Side-chain changes in a minibinder against ferredoxin

The target was ferredoxin, with the sequence: MIKYNILHYKEDCISCGACAAICPDFWEMDEEGMAHLKESHKVEDHWERQINSEDSRARNQEAAEACPVNIIKLQKID

The starting design was a minibinder of 73 residues: SNYMVRLLILLIRIMIRRIRELARRGDPRARRLVRRARRNRRAMIRRLEREGASERELRRLRREWRRFEREVQ

Predicted structure:
């Protein structure tokens, strides 16, 4: 089973909308214009959500690579 | 073929505009975002190369980046 954690440093979002456009099943723009990771939970200074498929990993990796300030991270869970 | 190139270039330009606006207002996030953008610059250039960006497009973007860095110093 493949498991990854998606991390999002939302406070540093520049409101470009890329992640929501590329990967709308996971990303939305909130009422304040900040990107938000759907079904995520706040942990310290970021938001986290676990995913468990390669398809979800690949789609979120594309969103992460489009983020010009690189605030979306994917970490494999052992 | 180059929809992704045009999108990535647009996103970099939006980022530059937003950071400039924050810097002009004295917002403390501006310095942090400049550092994040600098660290990500090489990765964005490599992504543009993978997606087929031309040398002309890359030269233009590099010039825009240098101007941005001077403006936010």
């Amino acid at each position: 089973m493949i498991k990854y954690n998606i991390l999002h440093y939302k406070e540093d979002c520049i409101s470009c909308g890329a992640c929501a456009a590329i990967c709308p099943d996971f990303w939305e723009m909130d009422e304040e214009g900040m990107a938000h990771l759907k079904e995520s939970h706040k942990v310290e200074d970021h938001w986290e959500r676990q995913i468990n498929s390669e398809d979800s990993r690949a789609r979120n990796q594309e969103a992460a690579e489009a983020c010009p300030v690189n605030i979306i991270k994917l970490q494999k869970i052992d | 073929s180059n929809y992704m190139v045009r999108l990535l270039i647009l996103l970099i330009r939006i980022m530059i505009r937003r950071i400039r606006e924050l810097a002009r207002r004295g917002d403390p996030r501006a310095r942090r975002l400049v550092r994040r953008a600098r660290r990500n610059r090489r990765a964005m250039i490599r992504r543009l190369e993978r997606e087929g960006a031309s040398e002309r497009e890359l030269r233009r973007l590099r010039r825009e980046w240098r101007r941005f860095e001077r403006e936010v110093q």

All structures and all shifts in binding described here were computed, and none was checked by experiment.

Round 1. The changes L11W in the binder's first helix and N40M in its second gave a variant that ranked worse than the starting design, which remained the incumbent. L11 had rested against target C16 and A18, while N40 had formed hydrogen bonds to the backbone of target C67 and P68 and touched N70. The variant could not be placed reliably on the target. Tryptophan may have been too large, and methionine cannot reproduce the hydrogen bonds of an amide.

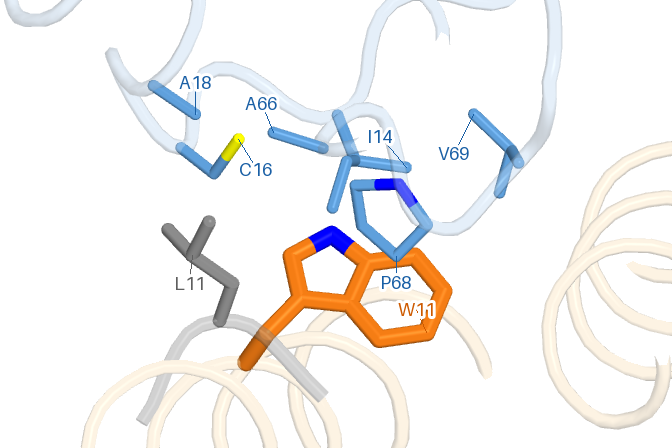
L11W laid onto the earlier pose, with the old side chain in gray, the new one in orange, and target residues including C16, A18 and P68 in blue. In every panel, a dashed line is a polar contact in that particular model; some don't hold up in repeat predictions, and the text doesn't count them.

Round 2. Two alanine changes in the binder, I14A in the first helix and L33A in the second, were predicted to weaken binding. Binder I14 had touched target C16, and L33 had lain against target D12, I14 and V69. No dependable complex emerged. Shortening both side chains plausibly left too little nonpolar surface to cover these target residues.

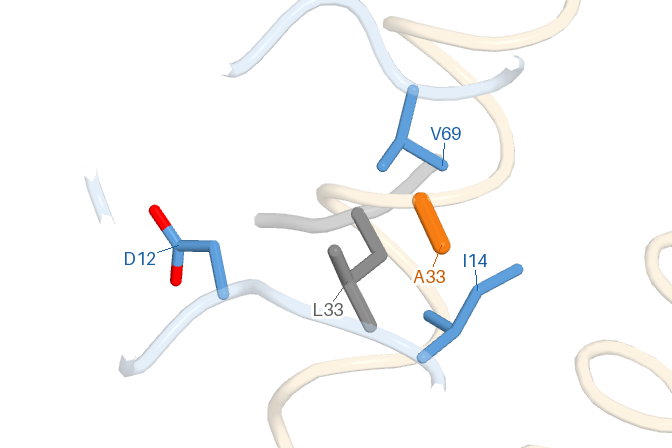
L33A beside target D12, I14 and V69.

Round 3. With M15Y, R18F and N40F, the binder ranked worse. In the first helix, M15 had covered target I14, P68 and V69, and R18 had also leaned on target I14. The variant's binding mode was uncertain, but rigid rings may follow these loops less easily than flexible chains do. Phenylalanine also lacks the polar group with which binder N40 had engaged the target backbone.

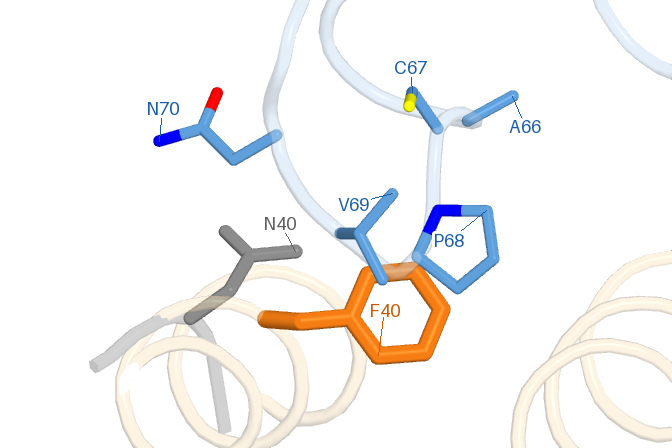
N40F superimposed on the earlier pose, near target C67, P68 and N70.

Round 4. Pairing L33V with R36L in the second helix lowered the ranking. Binder R36 had formed a salt bridge with target D12 and lain along target V69 and I71, next to the patch covered by L33. Leucine removed the charge and valine shortened the neighboring side chain. With no trustworthy pose for the variant, neither change could be singled out.

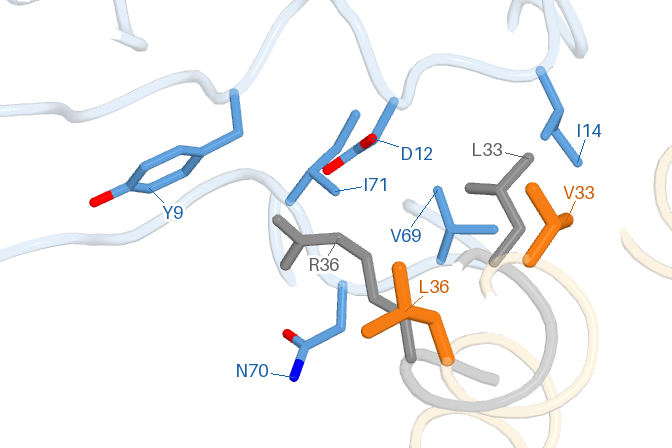
R36L and L33V with target D12, I14, V69 and I71.

Round 5. A variant carrying L8A and L11I in the first helix was predicted to bind more weakly. L8 had met target A66, and L11 had met target C16 and A18; the contacts of their replacements were unresolved. Alanine may have fallen short of A66, while isoleucine, which branches closer to the backbone than leucine, may have fitted poorly at position 11.

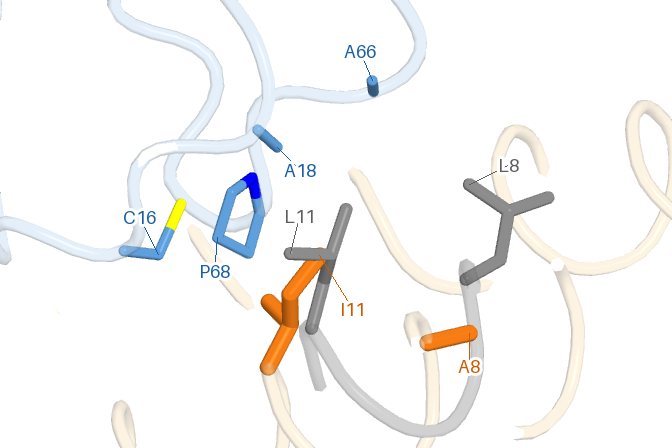
L11I and L8A among target C16, A18, A66 and P68.

Round 6. The combination of L8Y, R36V and R50N ranked below the incumbent. It removed two second-helix arginines that had formed salt bridges, R36 with target D12 and R50 with target E65, and put a large ring where L8 had touched target A66. The modelling settled on no clear arrangement. Lost charge pairing and crowding were both possible causes.

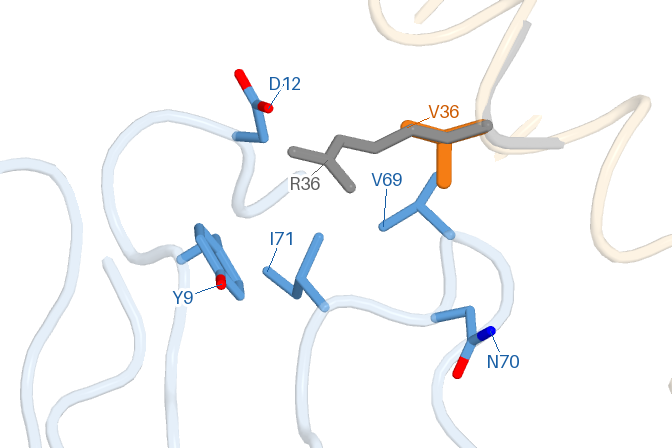
R36V laid onto the earlier pose, beside target D12, V69 and I71.

Round 7. Weaker binding was predicted for M15W together with R32H. In the second helix, R32 had paired with the carboxylates of target E11 and D12, a role for which the shorter, mostly neutral histidine is poorly suited. Tryptophan, like the earlier tyrosine, may have been awkward where M15 had fitted against target I14, P68 and V69, though no reliable structure was available to show this.

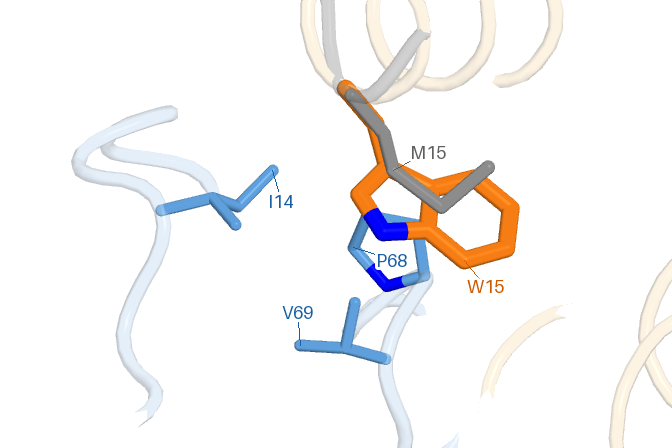
M15W overlaid on the earlier pose, with target I14, P68 and V69.

Round 8. The second-helix changes R29V and R32W ranked far worse. R29 had only grazed target E11, whereas R32 had formed salt bridges with both E11 and D12. The variant found no convincing position on the target. Setting two hydrophobic side chains in place of two positive ones probably made this part of the binder a poor match for the acidic pair.

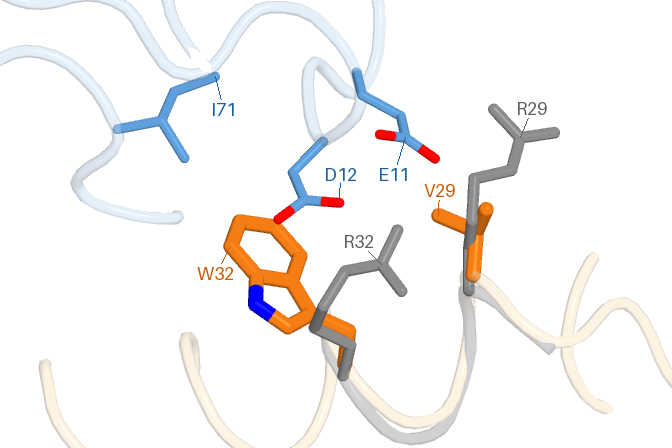
R32W and R29V laid onto the earlier pose, near target E11, D12 and I71.

Round 9. When M4K in the first helix was combined with L33V, the design ranked worse. M4 had made only marginal contact with target E62, and the new contacts could not be established. This was the third loss involving a shorter residue at binder position 33, which suggested that leucine's reach toward target D12, I14 and V69 mattered, although a second change was present each time.

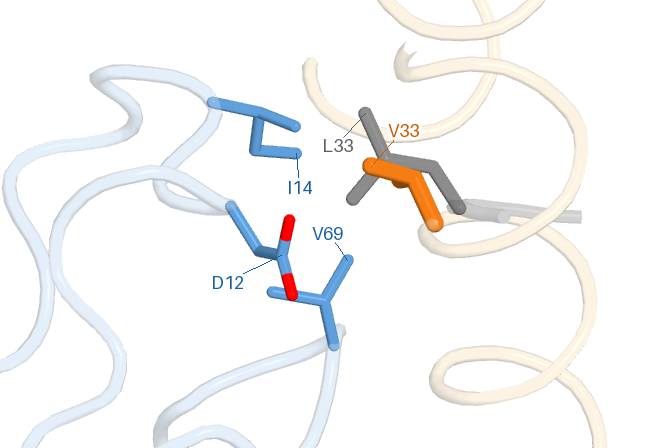
L33V next to target D12, I14 and V69.

Round 10. M15Y with R47G was expected to bind more weakly than the incumbent. Glycine removed the side chain that had formed a salt bridge with target E65, and its flexibility may also have loosened the second helix. Tyrosine again put a ring at the position facing target I14, P68 and V69. The pose was too uncertain to distinguish these explanations.

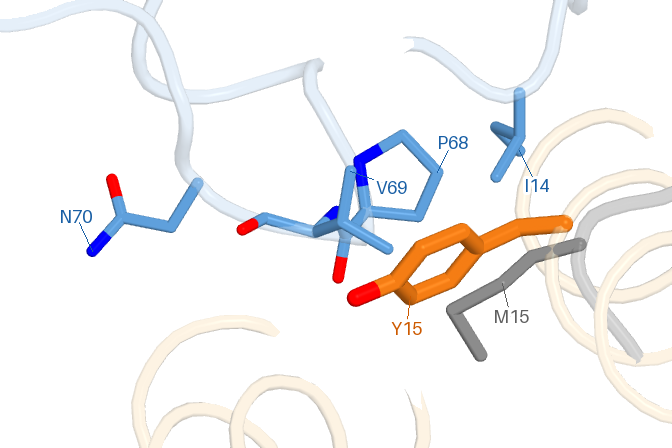
M15Y superimposed on the earlier pose, with target I14, P68, V69 and N70.

Round 11. The triple change L7Y, A37L and M44I ranked worse. Binder L7, in the first helix, had lacked a lasting target contact; in the second, A37 had brushed target P68 and M44 had rested against it. No well-defined complex resulted. A larger residue at 37 and a branched one at 44 might have disturbed the fit around the proline ring.

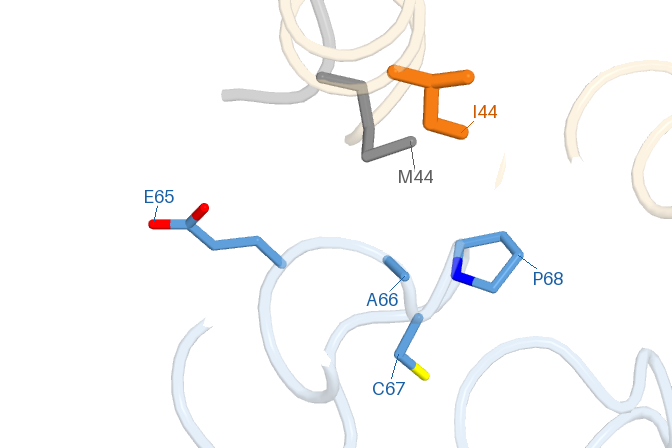
M44I beside target E65, A66, C67 and P68.

Round 12. With L10R and R17I in the first helix, the design ranked better and became the incumbent. Neither position held a steady target contact before or after. The one new feature was that binder R36 lay close to target K73, a pairing of like charges, so the contacts did not explain the gain. Moving a positive charge along the helix may have acted indirectly.

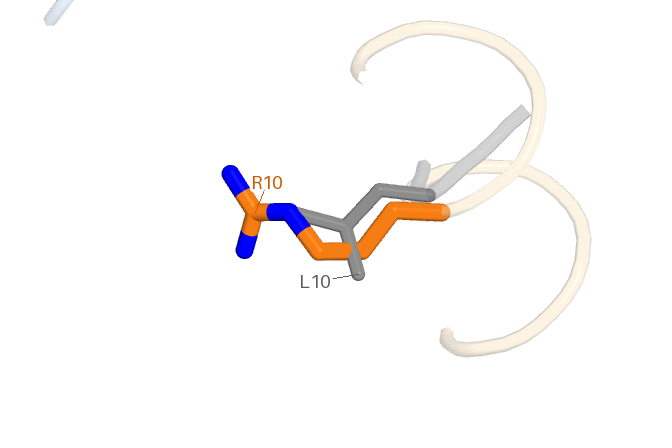
L10R, with no target residue near enough to be drawn.

Round 13. Made on the new incumbent, M44L and R50E were predicted to bind far more weakly. In the second helix, M44 had contacted target P68, and R50 had formed a salt bridge with target E65. The variant's placement was unresolved. Glutamate could have turned attraction into repulsion, and leucine may have fitted the proline less well than unbranched methionine did.

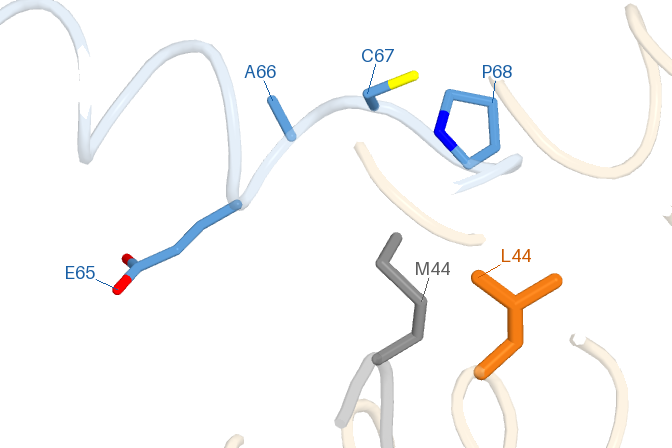
M44L near target E65, A66, C67 and P68.

Round 14. A large drop in ranking followed R29L and R36M. In the incumbent, R29 had donated a hydrogen bond to the backbone of target E11, and R36 had paired with target D12 while touching V69 and I71. No credible pose was obtained. As in round 8, two arginines facing the acidic pair were lost together, which may have stripped too much polar character from this stretch of the second helix.

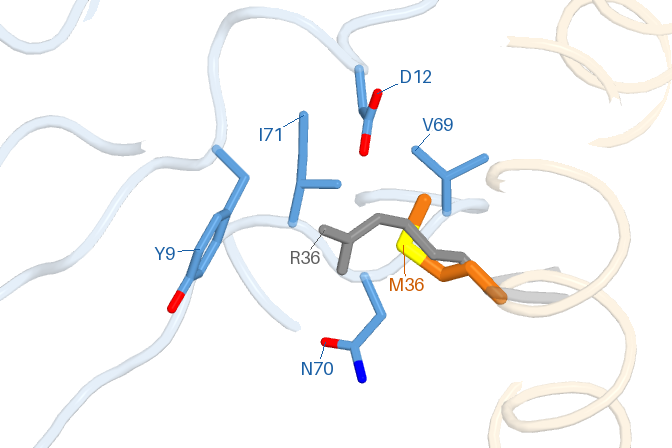
R36M overlaid on the earlier pose, near target D12, V69 and I71.

Round 15. The binder carrying L11F and R47P ranked far worse. Phenylalanine added bulk where L11 had met target C16 and A18. Proline removed the charge that had paired with target E65 and, having no backbone amide hydrogen, was liable to distort the second helix. Either could have accounted for the lack of a well-defined complex.

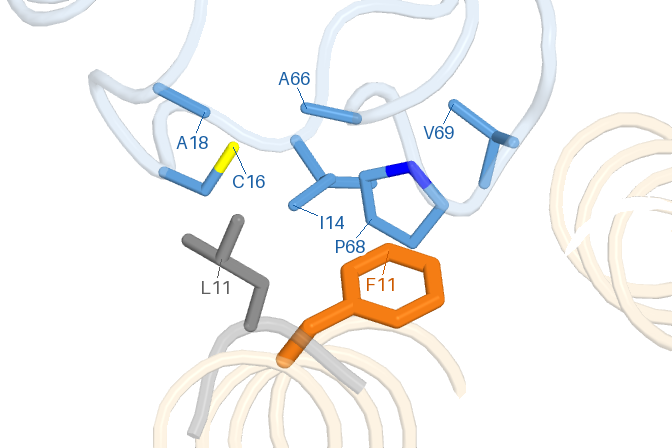
L11F laid onto the earlier pose, among target C16, A18, A66 and P68.

Round 16. Three second-helix changes, N40S, R47K and R50E, gave weaker predicted binding. The binder shifted on the target. S40 touched target V69 but lacked asparagine's backbone hydrogen bonds; K47 lay against target E65 and A66 and bonded to the E65 backbone in place of the salt bridge; E50 had no steady partner. Elsewhere, binder L11 reached target G17, R29 reached target E32, and R36 bonded to the backbone of target E11. However, binder M15 lost target P68 and V69, and R18 lost target I14. The new contacts apparently did not compensate for those given up.

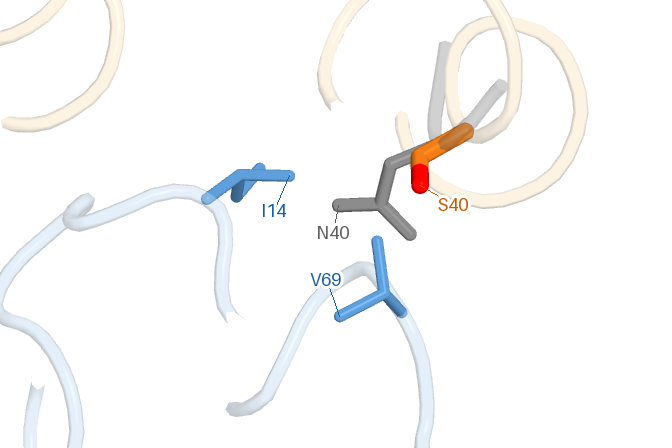
N40S with target I14 and V69, the old binder laid onto the new pose.

Round 17. The first-helix changes M4K, L11A and I14M were predicted to bind far more tightly, and all three passed into the incumbent. K4, like methionine, only skimmed target E62, and M14 kept the contact with target C16. A11 also retained C16 but touched target P68 in place of A18. Binder L7, previously unengaged, now lay against target A18, A21 and I22, while R36 kept its salt bridge to target D12 but no longer packed against it. A smaller residue at 11 may have let the helix settle against the target, consistent with the losses involving tryptophan, isoleucine and phenylalanine there, but the three changes were not tested singly.

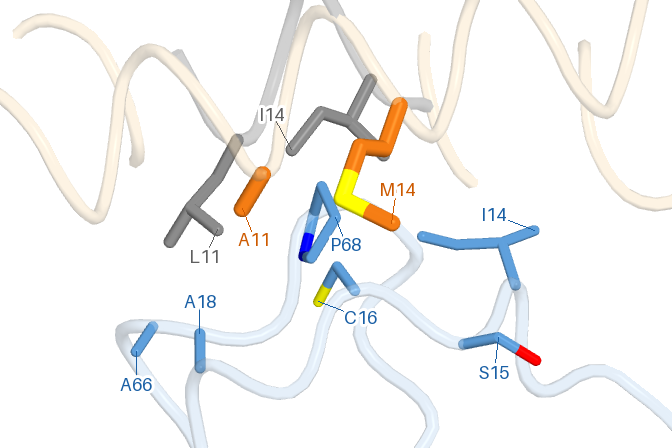
L11A and I14M in the binder, with target residues including C16, A18 and P68.

Round 18. L7I and R36L together ranked better and were carried forward. I7 kept leucine's contacts with target A18, A21 and I22. L36 lay against target D12 and V69, giving up the salt bridge and the I71 contact but also ending the close approach to positively charged target K73. Relief of that repulsion or a better fit at position 7 might explain the gain. R36L had been part of a loss in round 4, so its companion change or the surrounding sequence evidently mattered.

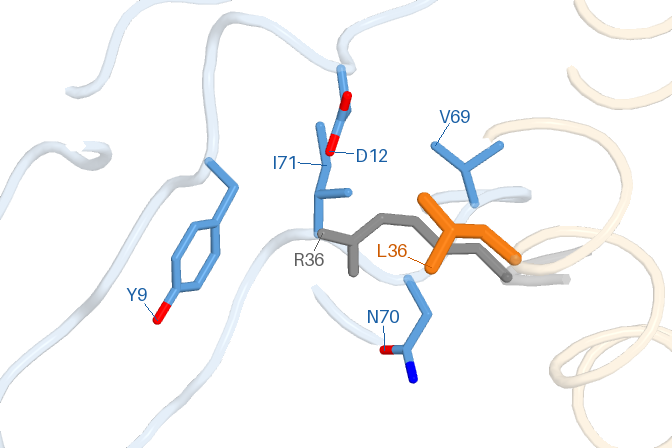
R36L beside target D12, V69 and I71.

Round 19. Y3R in the first helix and R59E in the third left the ranking essentially unchanged, and the incumbent was retained. Tyrosine and arginine alike made only glancing contact with target A21, and neither residue at binder position 59 engaged the target steadily. Both positions seemed too peripheral for these changes to matter much.

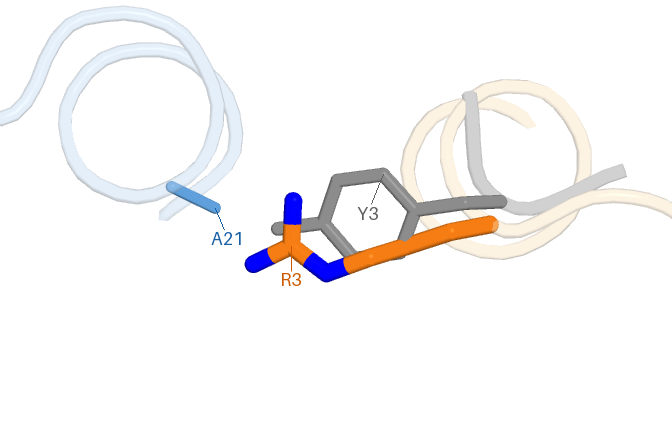
Y3R near target A21.

The best design was the one from round 18, which carried M4K, L7I, L10R, L11A, I14M, R17I and R36L. It ranked far better than the start, and its interface was predicted with confidence.

Its sequence was: SNYKVRILIRAIRMMIIRIRELARRGDPRARRLVRLARRNRRAMIRRLEREGASERELRRLRREWRRFEREVQ

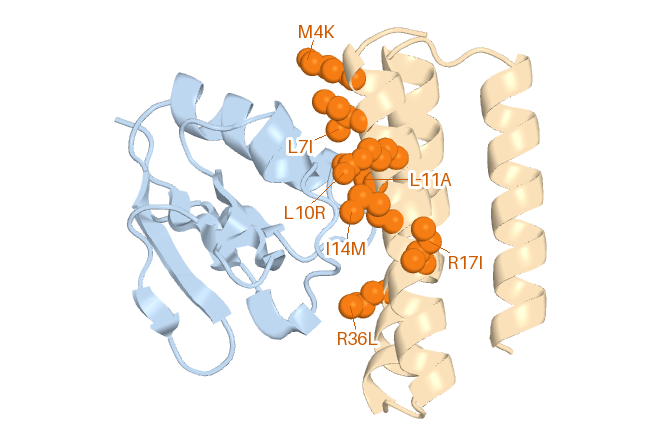
The whole final complex, with the target in pale blue, the binder in pale orange and the side chains that differ from the start as orange spheres.

The predictions favored a binder that covered the target's loops with closely fitting aliphatic side chains. In the first helix, this meant a small A11 against target C16 and P68, flexible M14 on target C16, and M15 across target I14, P68 and V69. Around them, I7 met target A18, A21 and I22, L8 met target A66, and R18 leaned on target I14. The second helix supplied L33 and L36 over target D12, I14 and V69, and M44 against target A66 and P68.

Polar groups surrounded this core in the favored model. Binder N40 formed hydrogen bonds to the backbone of target C67 and P68, and R10 did so to that of target C16. Positive side chains met the acidic rim, with K4 paired to target E62, R32 to D12, R47 to E62 and E65, and R50 to E65. Position 36, near target K73, could do without its charge.

Because changes always came in groups, preferences at single positions remain inferences. Within that limit, the predictions disfavored aromatic rings at binder positions 11 and 15, residues shorter than leucine at 33, loss of the amide at 40, branched replacements for M44, glycine or proline at 47, and removal or reversal of the positive charges at 29, 32 and 50.